# Design review: a nanobody against a Veillonella beta-sandwich protein

Target, the LtfC/p132/Gp6 beta-sandwich domain-containing protein from Veillonella: MKEYDFNLHIGQDYGLTYVIEGGGPYDGCTAIMKIRRKPDTVAILTVDGVIEGNRITFRINGNDTVNKVDAKDVHQYDAFIYNDEHSIKLGFGEVNIIQDIARH

Starting nanobody: QVQLVESGGGLVQAGGSLRLSCAASGSISRNNVMGWYRQAPGKQRELVATIFDGDVTKYADSVKGRFTISRDNAKNTVYLQMNSLKPEDTAVYYCRHLPLGDTLSIAYWGQGTQVTVSS

In silico complex, binder last:
């Protein structure tokens, strides 16, 4: 489990890859990232992770962020991998929302 | 400490429908996966469906298109709508709750509800 804050530029794709040491393969597991505008609110983005051996990649589609995120709020995320018996929290942190001057 | 109470099982003719419910109570974490598993006589327990939040779902191939899982997060209740039931769906159906959090997760299981599908 890793705390990692990242910048999310509205409308731009972003990717995170987690490598789990000492375990795997995780085939058959579900990998999910949830992004929320505020703690204890419903998620505004749900991102499926792609599992390849001990690597889990989340790709946030920039188009999905338009009109859903707000630079005035501190956004938060967490990410999990789980199956029928076990779960691992992959990471968590703050998401800094950046509205670029040259909007699309 | 999570308690699970299943309901909605019973006897139904092939082609019929049933809706199972499972209410969770106790210390419910915000992030959790709920699901349904089933065990037929002489067989191992198998996954039927799971749901995380309200939108991340997974189904066994044998029930896709016939069963629908949903949940009411305010009531901590998960539902399984079972349509087009077949005799091979006969089993004890178990509710499962898996907390997703920072600490060691322990899955919780209900006591099961019998579903019997007659031909």
């Amino acid at each position: 489990m890793k705390e990692y804050d990242f910048n999310l530029h509205i409308g731009q794709d972003y990717g995170l890859t987690y490598v789990i040491e000492g375990g795997g393969p995780y085939d058959g597991c579900t990998a999910i990232m949830k992004i929320r505008r505020k703690p204890d609110t419903v998620a505004i983005l749900t991102v499926d992770g792609v599992i390849e051996g001990n690597r889990i990649t989340f790709r946030i589609n920039g188009n999905d962020t338009v009109n859903k995120v707000d630079a005035k709020d501190v956004h938060q995320y967490d990410a999990f991998i789980y199956n029928d018996e076990h779960s691992i929290k992959l990471g968590f942190g703050e998401v800094n929302i950046i509205q670029d001057i040259a909007r699309h | 400490q999570v308690q699970l109470v299943e309901s909605g099982g019973g006897l139904v003719q092939a082609g019929g429908s049933l809706r199972l419910s499972c209410a969770a109570s106790g210390s419910i974490s915000r992030n959790n996966v709920m699901g349904w598993y089933r065990q037929a006589p002489g067989k191992q327990r198998e996954l039927v469906a799971t749901i995380f939040d309200g939108d991340v779902t997974k189904y066994a191939d044998s029930v896709k298109g016939r069963f629908t899982i949903s949940r009411d997060n305010a009531k901590n209740t998960v539902y399984l709508q079972m349509n087009s039931l077949k005799p091979e769906d006969t089993a004890v159906y178990y509710c499962r709750h898996l907390p997703l959090g920072d600490t060691l997760s322990i899955a919780y299981w209900g006591q099961g509800t019998q579903v019997t599908v007659s031909s």

The target site combines a basic patch (K34, R36), a hydrophobic strand surface (I32, F80, Y82), a loop from D40 to A43, and an acidic loop (D84, E85) leading through H86 into a strand at S87. Numbering is sequential along each chain, and residues belong to the nanobody unless marked as the target's.

All structures and effects on binding are computed, not measured, and reflect how a structure prediction model judges the interface. Each round mutates the incumbent, the best design so far.

## 1. N31->I

N31->I in CDR1 makes the nanobody less likely to bind, by the model, and the starting design stays. N31 hydrogen-bonds to target R36 and D78 and rests against target F80. The variant has no reliable pose, plausibly because isoleucine's side chain cannot satisfy those polar partners.

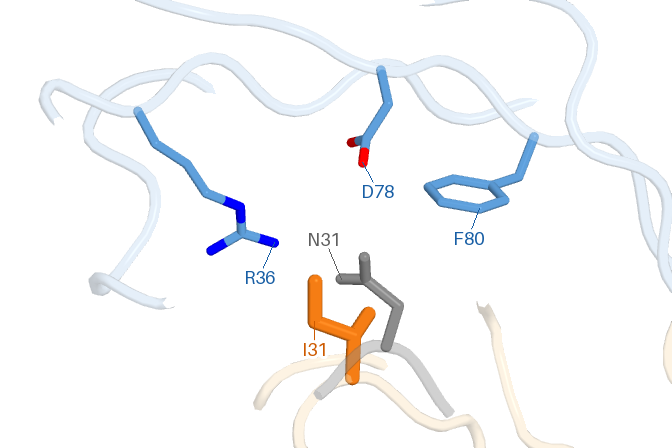
N31->I, with the old side chain in gray, the new one in orange, and target R36, D78 and F80 in blue. Each close-up shows one of several predicted models, with close polar atoms joined by dashes; the text counts only contacts that most of the models share.

## 2. R30->F and L104->A

With R30->F in CDR1 and L104->A in CDR3, the model finds binding far more likely, and this becomes the incumbent. R30 holds its positive charge near target R36, whereas F30 lays a neutral ring against target R36 and D40. Position 104 has no consistent contact either way. The contacts point toward F30, but this round cannot separate the mutations.

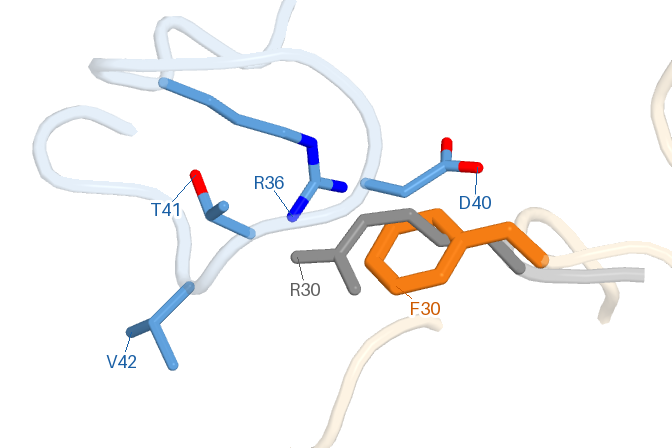
R30->F beside target R36, D40, T41 and V42.

## 3. D53->A and K58->W

The CDR2 pair D53->A and K58->W is far less likely to bind, by the model, and is dropped. D53 forms salt bridges with target K34 and R36, while K58 only grazes target G28. The variant cannot be placed with confidence. Lost charge pairing is a likely cause, though the bulky tryptophan may contribute.

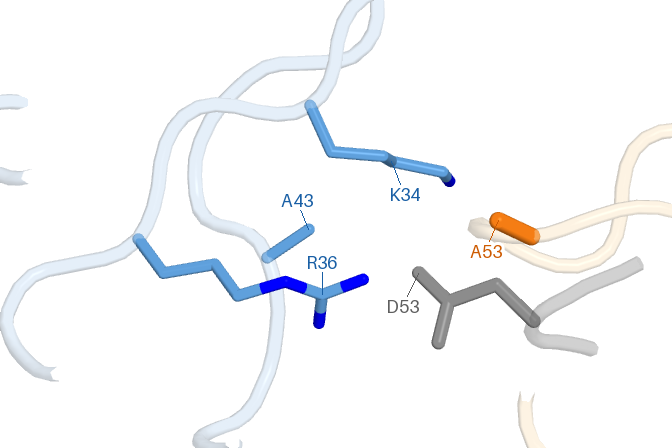
D53->A, overlaid on the incumbent's pose, with target K34, R36 and A43.

## 4. F30->I and P99->L

Combining F30->I with P99->L in CDR3 makes predicted binding far less likely, so the incumbent stands. F30 lies against target R36 and D40, and the P99 backbone hydrogen-bonds to target S87. No dependable pose emerges afterward. Losing the flat ring, proline's restraint on the loop, or both could be responsible.

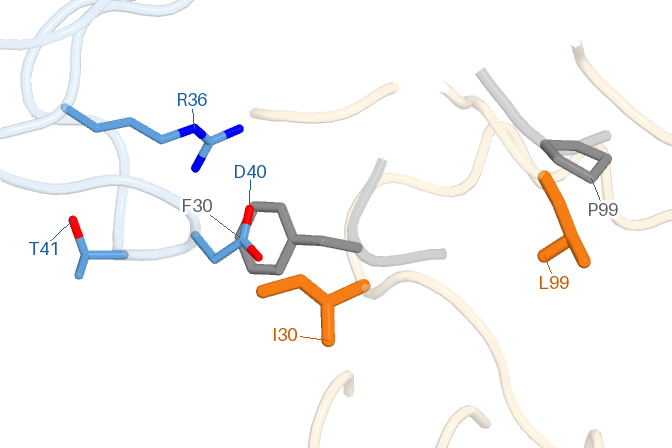
F30->I and P99->L, overlaid on the incumbent's pose, with target R36, D40 and T41.

## 5. F52->Y and I106->K

F52->Y in CDR2 and I106->K in CDR3 give a design more likely to bind, by the model, and both carry forward. Y52 keeps the ring's contacts with target I32 and K34 but leaves target F80. K106 reaches target H86, where I106 has no regular partner.

Elsewhere, framework R45 gains a salt bridge to target E85, and T57 meets target I32. F30, N31 and L100 lose their packing against target R36, F80 and Y82, respectively. With such distributed changes, neither mutation can take sole credit.

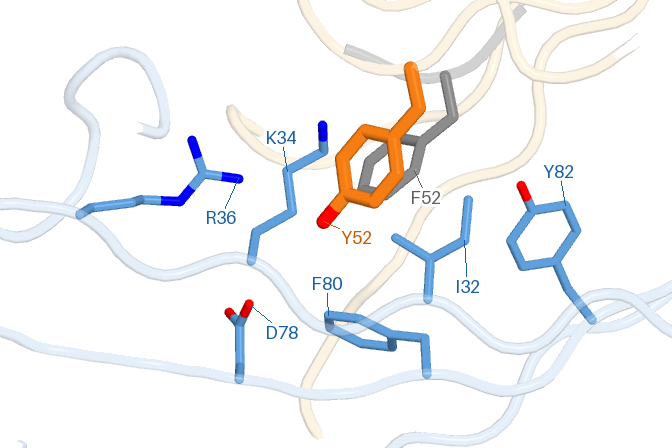
F52->Y among target I32, K34, F80 and Y82.

## 6. F30->R

The reversion F30->R lowers the modelled likelihood of binding and is not kept. F30 now touches target D40 and T41. Arginine forms a salt bridge with target D40 but loses the threonine contact. This isolates a preference for phenylalanine, suggesting that ring packing on this loop is worth more than the added charge pair.

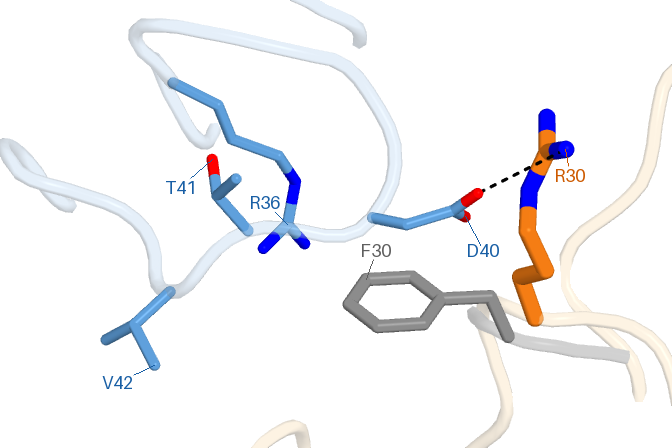
F30->R beside target R36, D40, T41 and V42.

## 7. R96->N

By the model, R96->N in CDR3 is far less likely to bind, so R96 stays. Arginine hydrogen-bonds to the backbone of target N83 and D84. Asparagine is probably too short to reach that loop, and the variant's placement is uncertain.

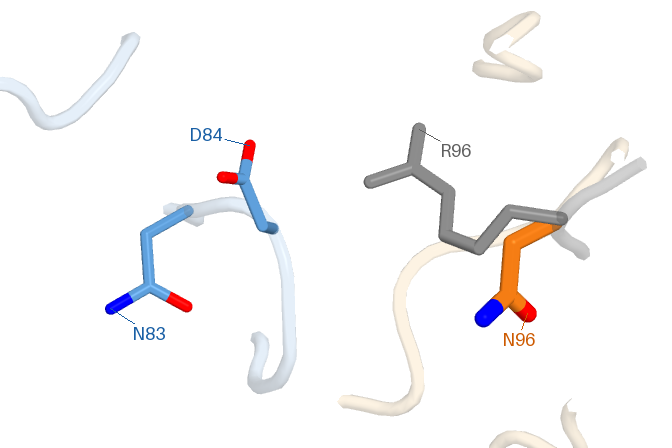
R96->N, overlaid on the incumbent's pose, with target N83 and D84.

## 8. F30->I and L98->N

F30->I with L98->N in CDR3 leaves binding far less likely in the model, and both are discarded. F30 contacts target D40 and T41, and L98 nestles against target Y82, H86 and S87. No trustworthy pose remains. A polar asparagine may replace leucine's packing poorly, but its effect is entangled with the loss of the ring.

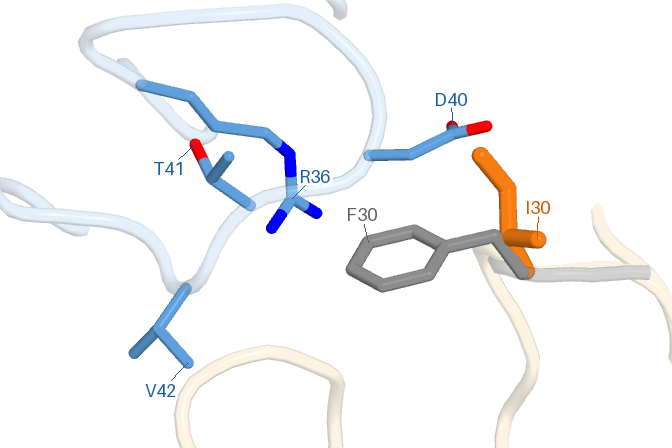
F30->I, overlaid on the incumbent's pose, with target R36, D40, T41 and V42.

## 9. D53->N

D53->N is less likely to bind, by the model, and the incumbent holds. D53 lies against target K34 and pairs with the charges of target K34 and R36, whereas N53 merely brushes the latter. L100 regains target Y82, and T57 loses target I32. Because asparagine is nearly the same size as aspartate, the negative charge appears to be what matters.

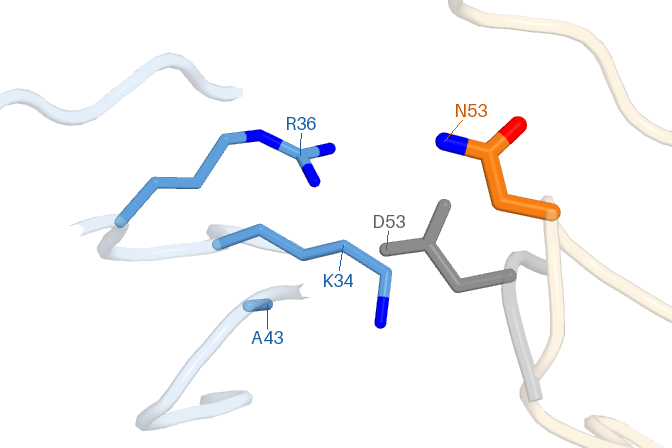
D53->N near target K34, R36 and A43.

## 10. K106->G

After K106->G, the model rates binding far less likely, and lysine is retained. K106 leans on target H86, while the glycine variant has no well-defined pose. That contact alone seems an incomplete explanation, since earlier designs dock without it. Glycine may also make CDR3 too flexible.

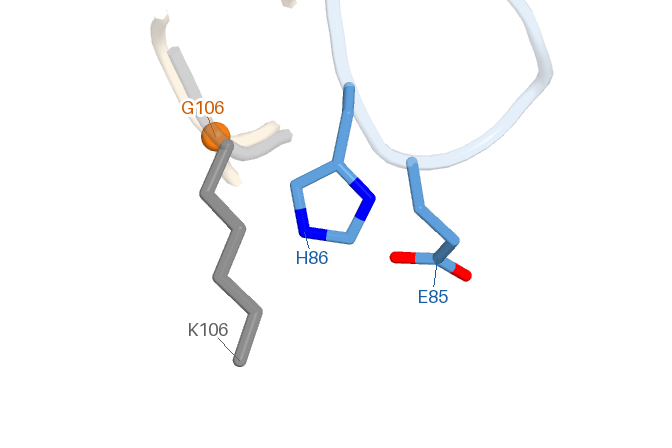
K106->G beside target E85 and H86.

## 11. Y52->H

Y52->H is about as likely to bind as the incumbent, by the model, so Y52 remains. Histidine keeps the contact with target K34 but not target I32. D53 also stops packing against target K34, and T57 against target I32. These contacts seem dispensable here, and the smaller ring is tolerated.

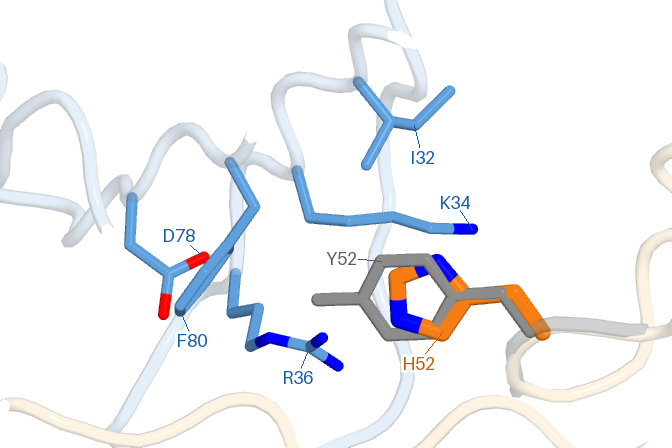
Y52->H among target I32, K34, R36, D78 and F80.

## 12. F30->H and L100->V

Pairing F30->H with L100->V in CDR3 sharply reduces the predicted likelihood of binding, and neither is adopted. In the incumbent, F30 meets target D40 and T41, and L100 meets target F80. The variant does not dock convincingly. A more polar ring or a shorter aliphatic side chain could each weaken packing.

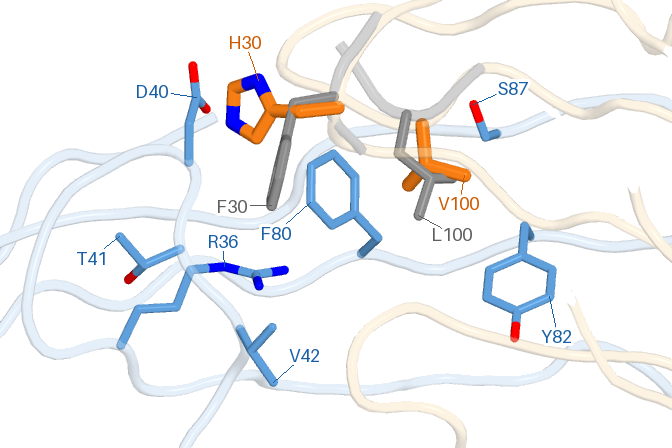
F30->H and L100->V, overlaid on the incumbent's pose, with target residues including D40, T41, F80 and Y82.

## 13. L100->Y and K106->L

A variant carrying L100->Y and K106->L is far less likely to bind, by the model, and is set aside. L100 and K106 rest on target F80 and H86, respectively, and their replacements yield no reliable pose. Tyrosine may crowd the aromatic patch, or leucine may be a poor substitute for lysine near the acidic loop.

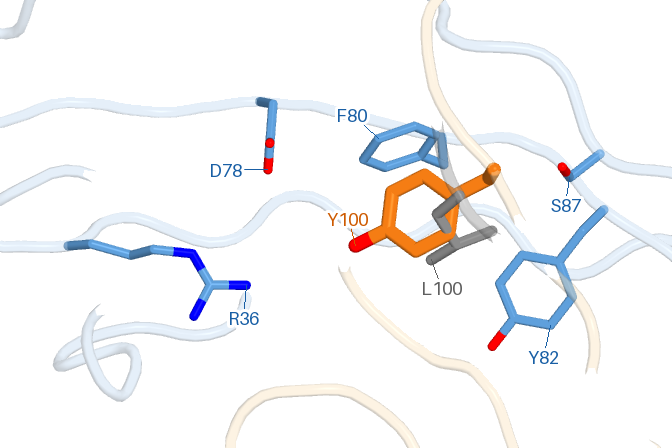
L100->Y, overlaid on the incumbent's pose, with target R36, D78, F80, Y82 and S87.

## 14. S105->R

S105->R in CDR3 leaves the modelled likelihood of binding essentially unchanged, and serine stays. Both residues make a backbone-to-backbone hydrogen bond with target S87. That bond does not involve the side chain, which probably explains the tolerance.

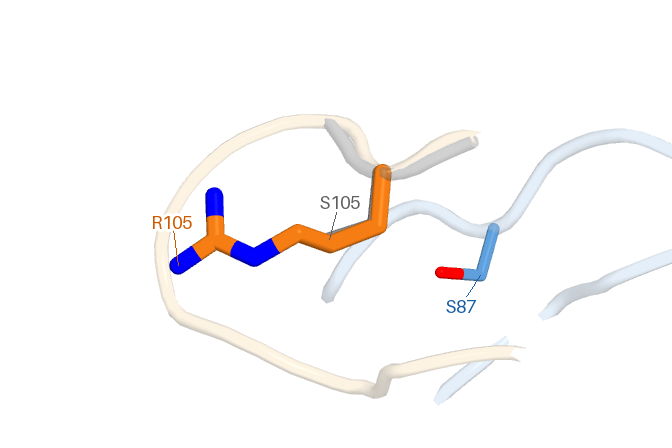
S105->R next to target S87.

## 15. A104->P

With A104->P, binding is far less likely, by the model, so alanine is kept. A104 has only a glancing contact with target S87, yet the proline variant cannot be positioned reliably. Proline restricts the backbone and may distort the neighboring hydrogen bond from S105 to target S87.

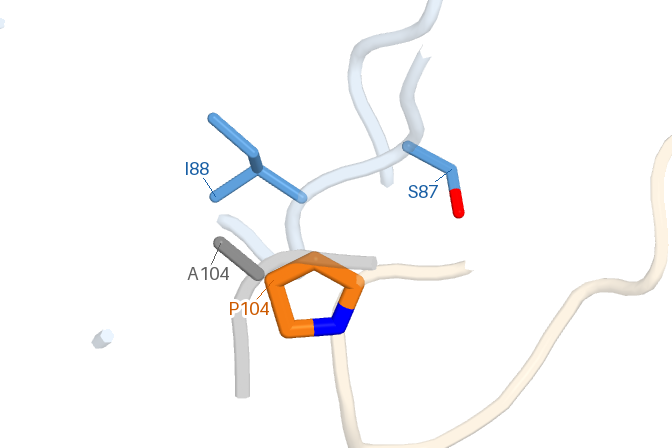
A104->P beside target S87 and I88.

## 16. D53->W and L98->H

The model judges D53->W with L98->H far less likely to bind, leaving the incumbent in place. The mutations remove the charge that pairs with target K34 and R36 and the leucine seated against target Y82, H86 and S87. Either loss could account for the lack of a credible pose.

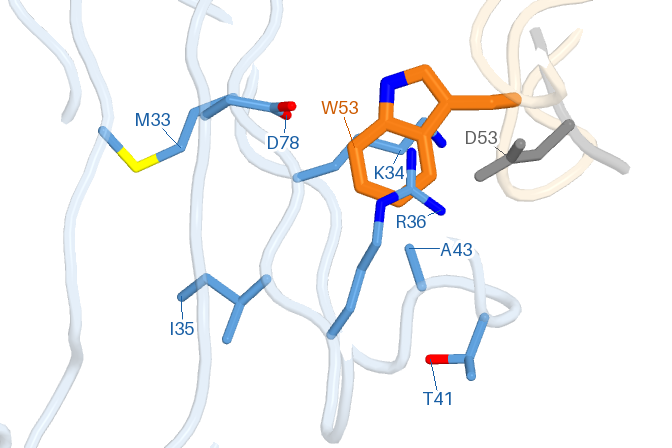
D53->W, overlaid on the incumbent's pose, with target residues including K34, R36 and A43.

## 17. G54->D

G54->D in CDR2 is more likely to bind, by the model, and becomes the incumbent. Glycine has no persistent contact, whereas D54 forms a salt bridge with target K34, touches target A43 and hydrogen-bonds to target T46.

F30, N31 and Y52 gain packing against target V42, F80 and T46, respectively. Target K34 loses its salt bridge with D55 and its packing with Y52 and D53. Position 54 may be the better place for that lysine's acidic partner, because it also engages the surrounding surface.

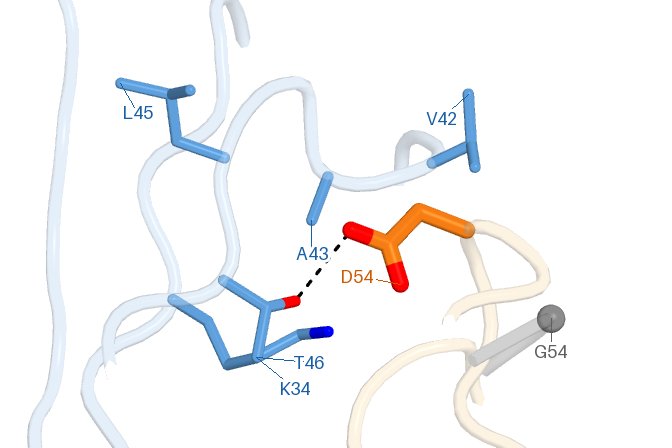
G54->D among target K34, V42, A43, L45 and T46.

## The resulting design

The best design comes from round 17 and carries R30->F, F52->Y, G54->D, L104->A and I106->K. By the model, it is far more likely to bind than the starting nanobody, and its interface is predicted with confidence.

Final nanobody: QVQLVESGGGLVQAGGSLRLSCAASGSISFNNVMGWYRQAPGKQRELVATIYDDDVTKYADSVKGRFTISRDNAKNTVYLQMNSLKPEDTAVYYCRHLPLGDTASKAYWGQGTQVTVSS

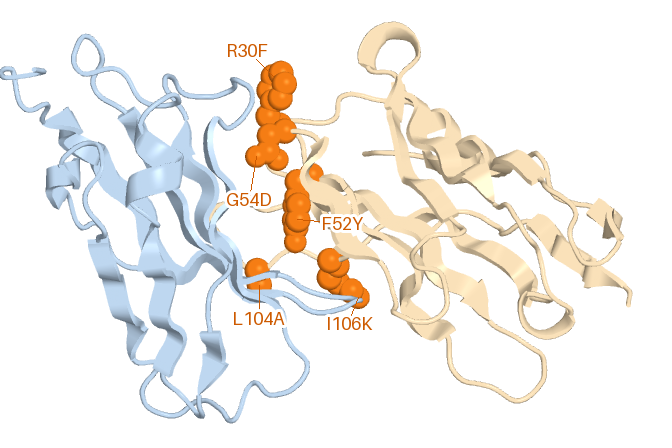
The whole final complex, with the target in pale blue, the nanobody in pale orange and the mutated side chains as orange spheres.

## What this target wants from a binder

The predictions favor acidic side chains facing the basic patch: D53 for target K34 and R36, and D54 for target K34 and T46. In CDR1, they favor phenylalanine at 30 against the target's D40 loop and a hydrogen-bonding asparagine at 31 for target R36 and D78. Position 52 accepts tyrosine or histidine.

In CDR3, the favored arrangement has a long hydrogen-bond donor, R96, reaching the backbone of target D84, with K106 against target H86. L98 and L100 cover target Y82 and F80, although the evidence for these leucines comes only from paired mutations. Backbone hydrogen bonds link P99 and S105 to target S87, and A107 to target E85; position 105 also tolerates arginine. Salt bridges from K58 to target D48 and from D102 to target K89, plus framework Y37 and W109 on the acidic loop, add modelled contacts not tested individually.

The predictions argue against neutralizing D53, shortening R96, and placing arginine at 30 or isoleucine at 31. They also disfavor proline at 104 and glycine at 106, probably because this stretch must hold its shape to pair with the target's backbone.